Scientist: The target is a LAGLIDADG homing endonuclease domain-containing protein from Candidatus Pacearchaeota: MKLKPSAKMKRRYLLIRGGKKDIENAILDYIGILGWANSSPYFVGQKGKEWILAVNRKELDRVKASFAVYPEKIEVIKVSGTLRGIK

The starting antibody Fv, with VH and VL each numbered sequentially, is: VH: QVQLVQSGAEVKKPGASVKVSCKASGYTYGVNLINWVRQATGQGLEWMGWMRMRYGRAGYAQKFQGRVTMTRNTSISTAYMELSSLRSEDTAVYYCARLQPSFDSGGGDYLGVWGQGTTVTVSS VL: QSVLTQPPSVSAAPGQKVTISCSGSSSNIGNDSVYWYQQLPGTAPKLLIYSNNQRPSGIPDRFSGSKSGTSATLGITGLQTGDEADYYCGTGDADVTLAHVFGGGTKLTVL

Predicted structure:
Amino acid sequence: MKLKPSAKMKRRYLLIRGGKKDIENAILDYIGILGWANSSPYFVGQKGKEWILAVNRKELDRVKASFAVYPEKIEVIKVSGTLRGIK
Amino acid sequence: QVQLVQSGAEVKKPGASVKVSCKASGYTYGVNLINWVRQATGQGLEWMGWMRMRYGRAGYAQKFQGRVTMTRNTSISTAYMELSSLRSEDTAVYYCARLQPSFDSGGGDYLGVWGQGTTVTVSS
Amino acid sequence: QSVLTQPPSVSAAPGQKVTISCSGSSSNIGNDSVYWYQQLPGTAPKLLIYSNNQRPSGIPDRFSGSKSGTSATLGITGLQTGDEADYYCGTGDADVTLAHVFGGGTKLTVL
Repeated sequence: MKLKPSAKMKRRYLLIRGGKKDIENAILDYIGILGWANSSPYFVGQKGKEWILAVNRKELDRVKASFAVYPEKIEVIKVSGTLRGIK
Repeated sequence: QVQLVQSGAEVKKPGASVKVSCKASGYTYGVNLINWVRQATGQGLEWMGWMRMRYGRAGYAQKFQGRVTMTRNTSISTAYMELSSLRSEDTAVYYCARLQPSFDSGGGDYLGVWGQGTTVTVSS
Repeated sequence: QSVLTQPPSVSAAPGQKVTISCSGSSSNIGNDSVYWYQQLPGTAPKLLIYSNNQRPSGIPDRFSGSKSGTSATLGITGLQTGDEADYYCGTGDADVTLAHVFGGGTKLTVL
């Protein structure tokens, strides 16, 4: 059974310039399926050409690292503890 | 079981370049990301940058930007760090170290395996 | 000057205990996990503690770590002469992805 992260999980929202598939592949390539489950990435929506990604706060740095080492450009524009702060 | 074996000591003149190698042996699962850290005599550890073995992408500490290049040859599992325009203050032991993932949720990744070090002496 | 602050030296007798502090900021220790490295004279650093308080296989339980706020502590009990070494704390940096920042090191002398 797969569930959305619980209300107890603290999340971070990333505004990301890059392809959606590149973002997904970068995370999977760097931290694997278990790391995906731990980071619980969820695309909340788009703002222009940028994606809004929610991740587990505890895994934020690992997710950012996955983008930094990936061969296609994935740029984190902004990080916020709230969705409102991303807008 | 993972080992990092570095090239031997180097003596260079100011203005020259040095290229240090770091050969990985043994199995690594997860991310194979090689970091370079140096230590001048009697001094602390100084991070220089990282390089992703799989893709060859690298990131450098601001202090070394423009003077350092980190590369690899995947067929022989070897990472390289080249430092140019050497000065006497670049005299140090240079270490490669491999990033290890933490499996605990919220655990950070760490430099778990270190090479033996390569002494680089820059003298006039 | 090192990003993380450690005492330059500590000393204690064999069998005693010692603690080594590591002080940082909200952008490093306050945001990321702390690691501790042991560097015996003439050797490469060796990992002692990861993820604030976890020991790699082969590290005895007399080595312990903790983190509170922007500070971390390495504890060593049952001191042995073979523990004489430099000890470094390390962590990441929220502002520089994949960076590693280190303390200035603490020389432990076992008298």

Colleague: All structures and binding effects here are predicted, not measured, and may be mistaken.

Scientist: If I introduce VH L33V and VL T97W, does binding go down?

Colleague: Yes, predicted binding drops sharply. VH L33 grazes target Y30 and V69, and VL T97 rests on target A65. The variant has no reliable pose. Tryptophan may crowd the helix around A65, but either mutation could be responsible.

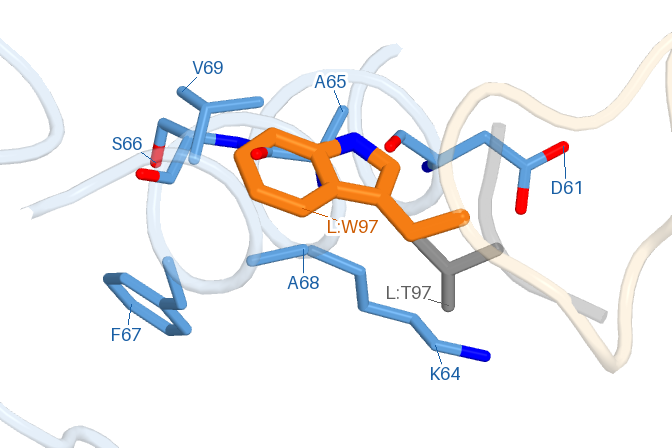
VL T97W overlaid on the parent's pose near target K64 to V69, with the old side chain gray, the new orange and the target blue. Here and below, any dashes link polar atoms that lie close in one sampled model; the description keeps to bonds found in a majority of the models.

Scientist: Which binds more tightly, VL D32F or the parent?

Colleague: The variant, as modelled, so it becomes the parent. The CDR-L1 aspartate sits near target D61, another negative charge. Phenylalanine packs against D61 instead, probably relieving repulsion. Elsewhere, VH R52 gains a hydrogen bond to target D29's backbone, while VH S105 loses one to target E59.

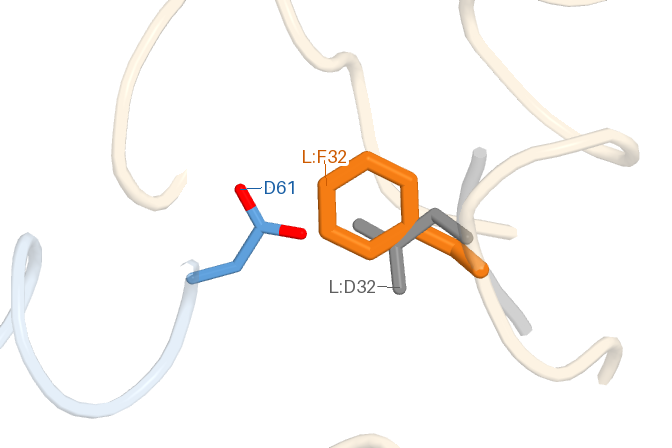
VL D32F beside target D61.

Scientist: How does VH L33A change binding?

Colleague: It severely erodes predicted binding. This CDR-H1 leucine now lies against target Y30, and with alanine no convincing complex emerges. A methyl group is probably too short to reach the ring.

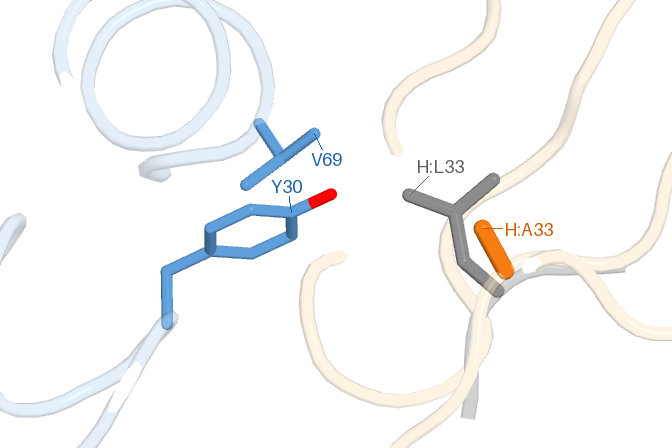
VH L33A overlaid near target Y30 and V69.

Scientist: Do VH Y55P and S102D strengthen or weaken the complex?

Colleague: They greatly weaken the modelled complex, leaving its pose uncertain. In CDR-H2, Y55 hydrogen-bonds to target D29 and packs against D29 and P71. Proline removes the phenol and may distort the loop. VH S102 binds target R62 through a backbone hydrogen bond, and its share of the loss is unknown.

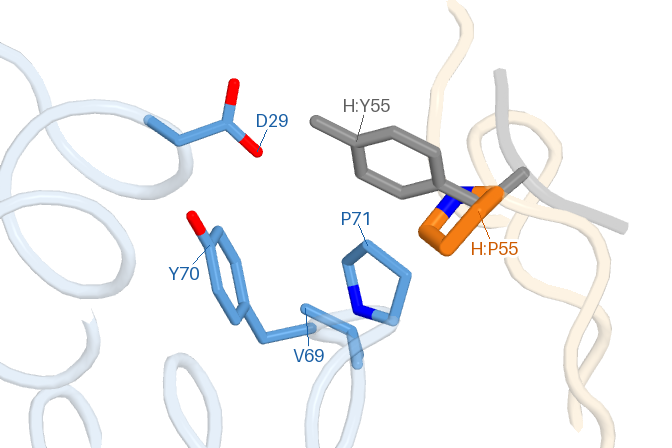
VH Y55P overlaid near target D29 and P71.

Scientist: Does VH Y55F with D109N gain or lose affinity?

Colleague: It loses much of its predicted affinity and cannot be placed reliably. Phenylalanine lacks tyrosine's hydroxyl for bonding to target D29, while neutral asparagine cannot keep CDR-H3's salt bridge to target R62. Either loss could matter.

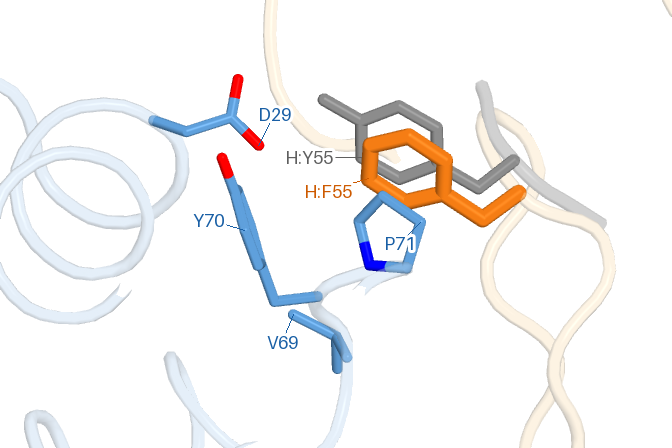
VH Y55F overlaid near target D29 and P71.

Scientist: Is binding lost with VH S102V and VL N31R?

Colleague: No, predicted binding is roughly preserved, and the parent stays. Valine keeps the backbone hydrogen bond to target R62, though VH G107 loses its own. VL N31 only brushes target D61, whereas arginine forms a salt bridge with it but approaches the target's positive K64. Attraction and repulsion may cancel.

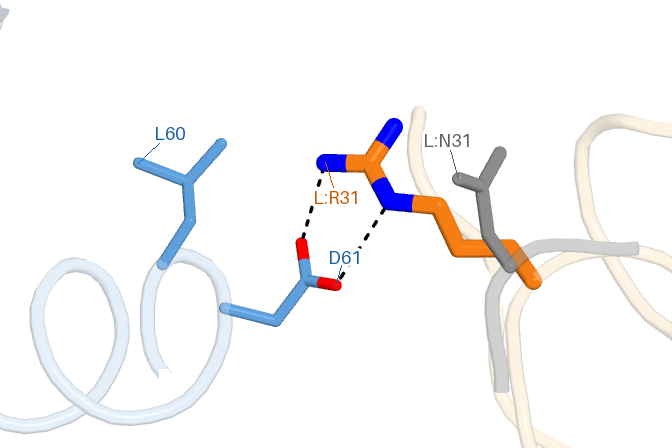
VL N31R beside target L60 and D61.

Scientist: So if I introduce VH R52I and R57M, does binding go down?

Colleague: Yes, it falls steeply in the prediction, with no dependable pose. Both CDR-H2 arginines touch target V69. R52 also forms a salt bridge with target D29, and R57 hydrogen-bonds to the target backbone at A68 and Y70. Hydrophobic replacements cannot supply those polar interactions.

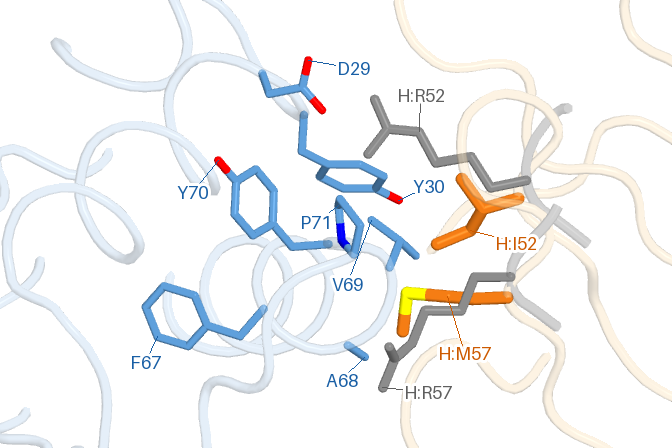
VH R52I and R57M overlaid near target D29, A68, V69 and Y70.

Scientist: Compare VH R52M plus VL T97W with the parent: which binds more tightly?

Colleague: The parent, by a wide predicted margin. The variant's placement is unresolved. Methionine gives up the charge that pairs with target D29, and tryptophan again puts bulk beside target A65. This round cannot separate the two.

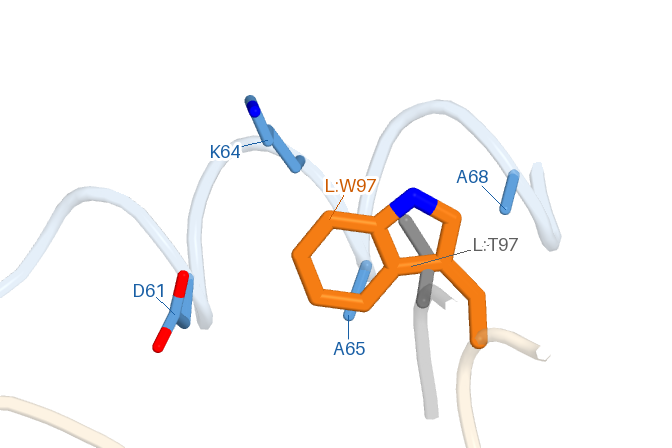
VL T97W near target K64, A65 and A68.

Scientist: Briefly, how do VH W50I and VL T97E change binding?

Colleague: They cut computed binding drastically, and no trustworthy pose remains. Isoleucine removes the broad CDR-H2 ring beside target V69, while glutamate brings a charge to CDR-L3's contact with target A65. Both plausibly suit this nonpolar patch poorly.

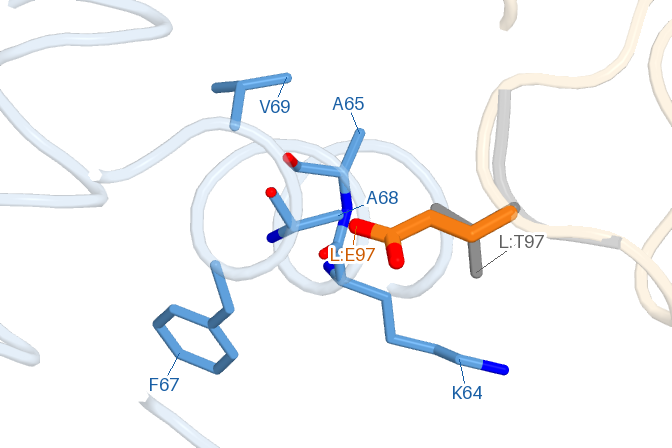
VL T97E overlaid near target A65, A68 and V69.

Scientist: Do VH Y55K and R57N strengthen or weaken the complex?

Colleague: They weaken it greatly in the prediction. The parent's residues reach target D29 and the stretch from A68 to P71. The variant sits differently, with neither replacement holding a consistent contact, which suggests this pair helps orient the antibody.

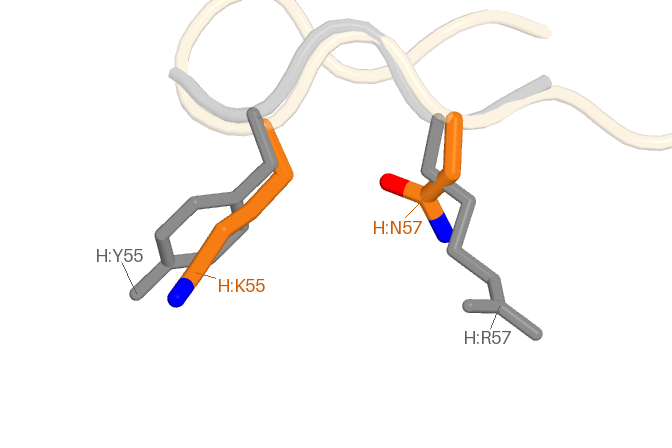
VH Y55K and R57N, with the parent overlaid on the variant's pose.

Scientist: Tell me whether VH R54K with R57K gains or loses affinity.

Colleague: It gains predicted affinity, and both mutations carry forward. The lysines do what the arginines do: K54 forms a salt bridge with target D29, and K57 bonds to the target's A68 and Y70 backbone while touching V69. VH S105 regains its bond to target E59, but such similar contacts hardly explain the improvement.

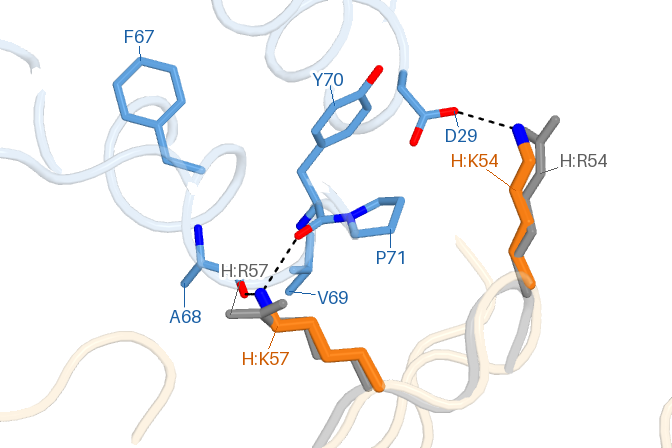
VH R54K and R57K near target D29, A68, V69 and Y70.

Scientist: Is binding lost with VH P101L and VL T97I?

Colleague: No, modelled binding improves, making this the parent. In CDR-H3, proline has no lasting contact, whereas leucine reaches target Y30. In CDR-L3, isoleucine keeps target A65 and adds K64. VH F103 also settles against target L34. CDR-H3 loses its hydrogen bonds to target E59, and a backbone bond to target R62 shifts from VH G107 to G108. Added hydrophobic packing probably outweighs the losses, though neither mutation earns the credit alone.

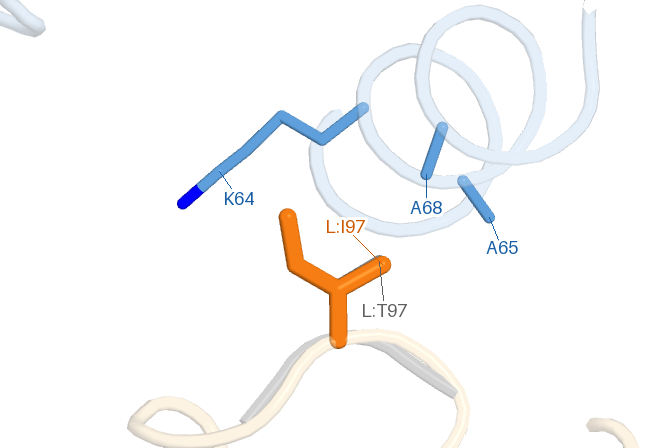
VL T97I beside target K64, A65 and A68.

Scientist: If I introduce VH V31G and R52N, does binding go down?

Colleague: Yes, it is predicted to drop. Glycine gives up valine's CDR-H1 packing on target Y30 and only skims D29. Asparagine bonds to target V69's backbone but loses arginine's grip on D29. VH L101 also leaves target Y30, and new packing by VH L33 and Y55 apparently cannot compensate.

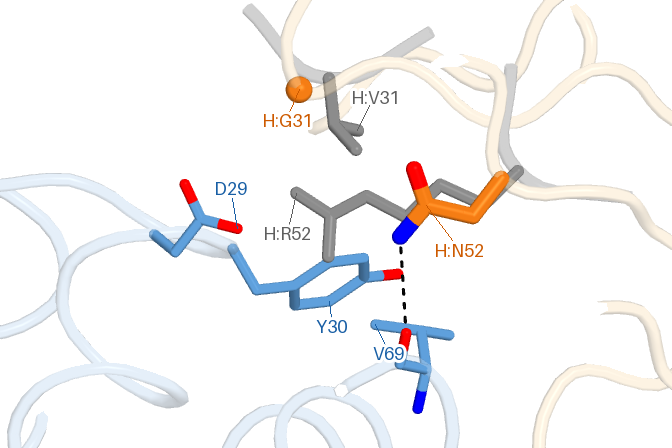
VH V31G and R52N near target D29, Y30 and V69.

Scientist: Which binds more tightly, VH L101P with D109F or the parent?

Colleague: The parent is expected to, by far. The mutations remove the leucine on target Y30 and the salt bridge to target R62, leaving no credible pose. Earlier parents dock with that proline, so I suspect the lost charge, although it is not isolated.

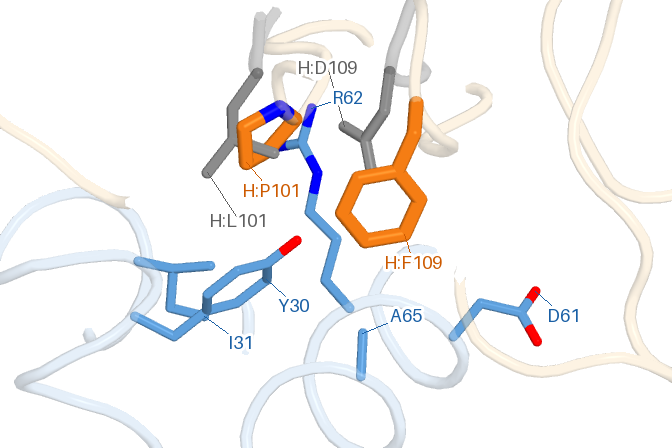
VH L101P and D109F overlaid near target Y30 and R62.

Scientist: How do VH L99V and S102Q change binding?

Colleague: They erode predicted binding. In CDR-H3, the shorter valine loses leucine's faint touch on target Y30. Glutamine keeps the backbone bond to target R62, but VH G108 loses its own, while VH L33 and F103 gain packing. These mixed changes give no clear cause.

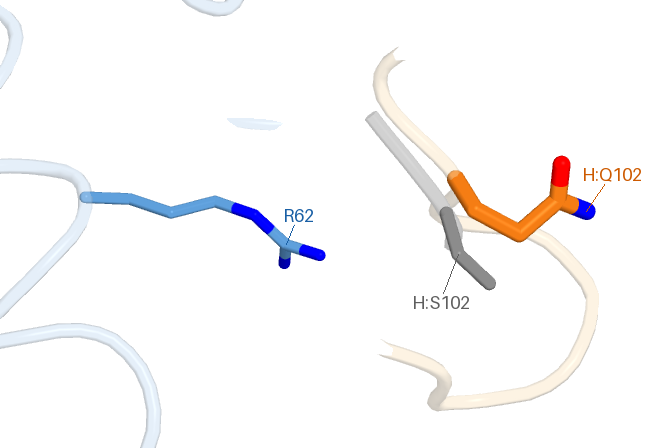
VH S102Q beside target R62.

Scientist: Do VH S102E and VL L98F strengthen or weaken the complex?

Colleague: They weaken it severely, as computed. Phenylalanine extends leucine's CDR-L3 contact with target A65 to Y30 and V69. Glutamate keeps the backbone bond to target R62, while VH G108 again loses its bond. The contacts do not explain so large a fall.

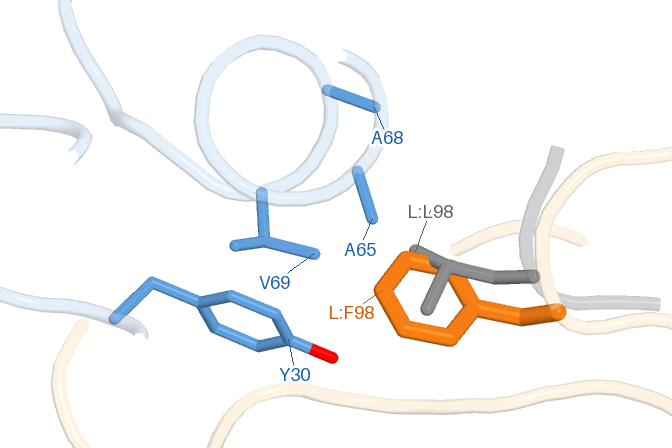
VL L98F near target Y30, A65 and V69.

Scientist: Which design ranks highest overall?

Colleague: The one carrying VH R54K, R57K and P101L with VL D32F and T97I. It has a confidently modelled interface and is predicted to bind far better than the start: VH: QVQLVQSGAEVKKPGASVKVSCKASGYTYGVNLINWVRQATGQGLEWMGWMRMKYGKAGYAQKFQGRVTMTRNTSISTAYMELSSLRSEDTAVYYCARLQLSFDSGGGDYLGVWGQGTTVTVSS VL: QSVLTQPPSVSAAPGQKVTISCSGSSSNIGNFSVYWYQQLPGTAPKLLIYSNNQRPSGIPDRFSGSKSGTSATLGITGLQTGDEADYYCGTGDADVILAHVFGGGTKLTVL

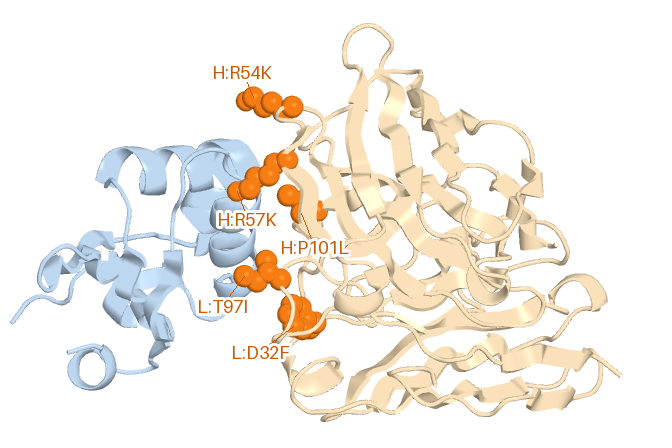
The final complex, with the target pale blue, the binder pale orange and the mutated side chains as orange spheres.

Scientist: What does this target want from a binder?

Colleague: The predictions favor matched charges around a hydrophobic patch. Target D29 suits VH R52, K54 and the hydrogen-bonding Y55. The target backbone at A68 and Y70 takes a long donor, VH K57, and target R62 pairs with acidic VH D109 and the CDR-H3 backbone. Nonpolar VH V31, L33, W50 and L101 gather around target Y30 and V69, with VH F103 on target L34. VL I97 and L98 cover target A65, and uncharged VL F32 suits target D61.

They disfavor an acid at VL 32 and alanine at VH 33. With less certainty, because the mutations come in pairs, they also argue against removing the charge at VH 52, 57 or 109, replacing VH W50 or Y55, or putting large aromatics at VL 97 or 98.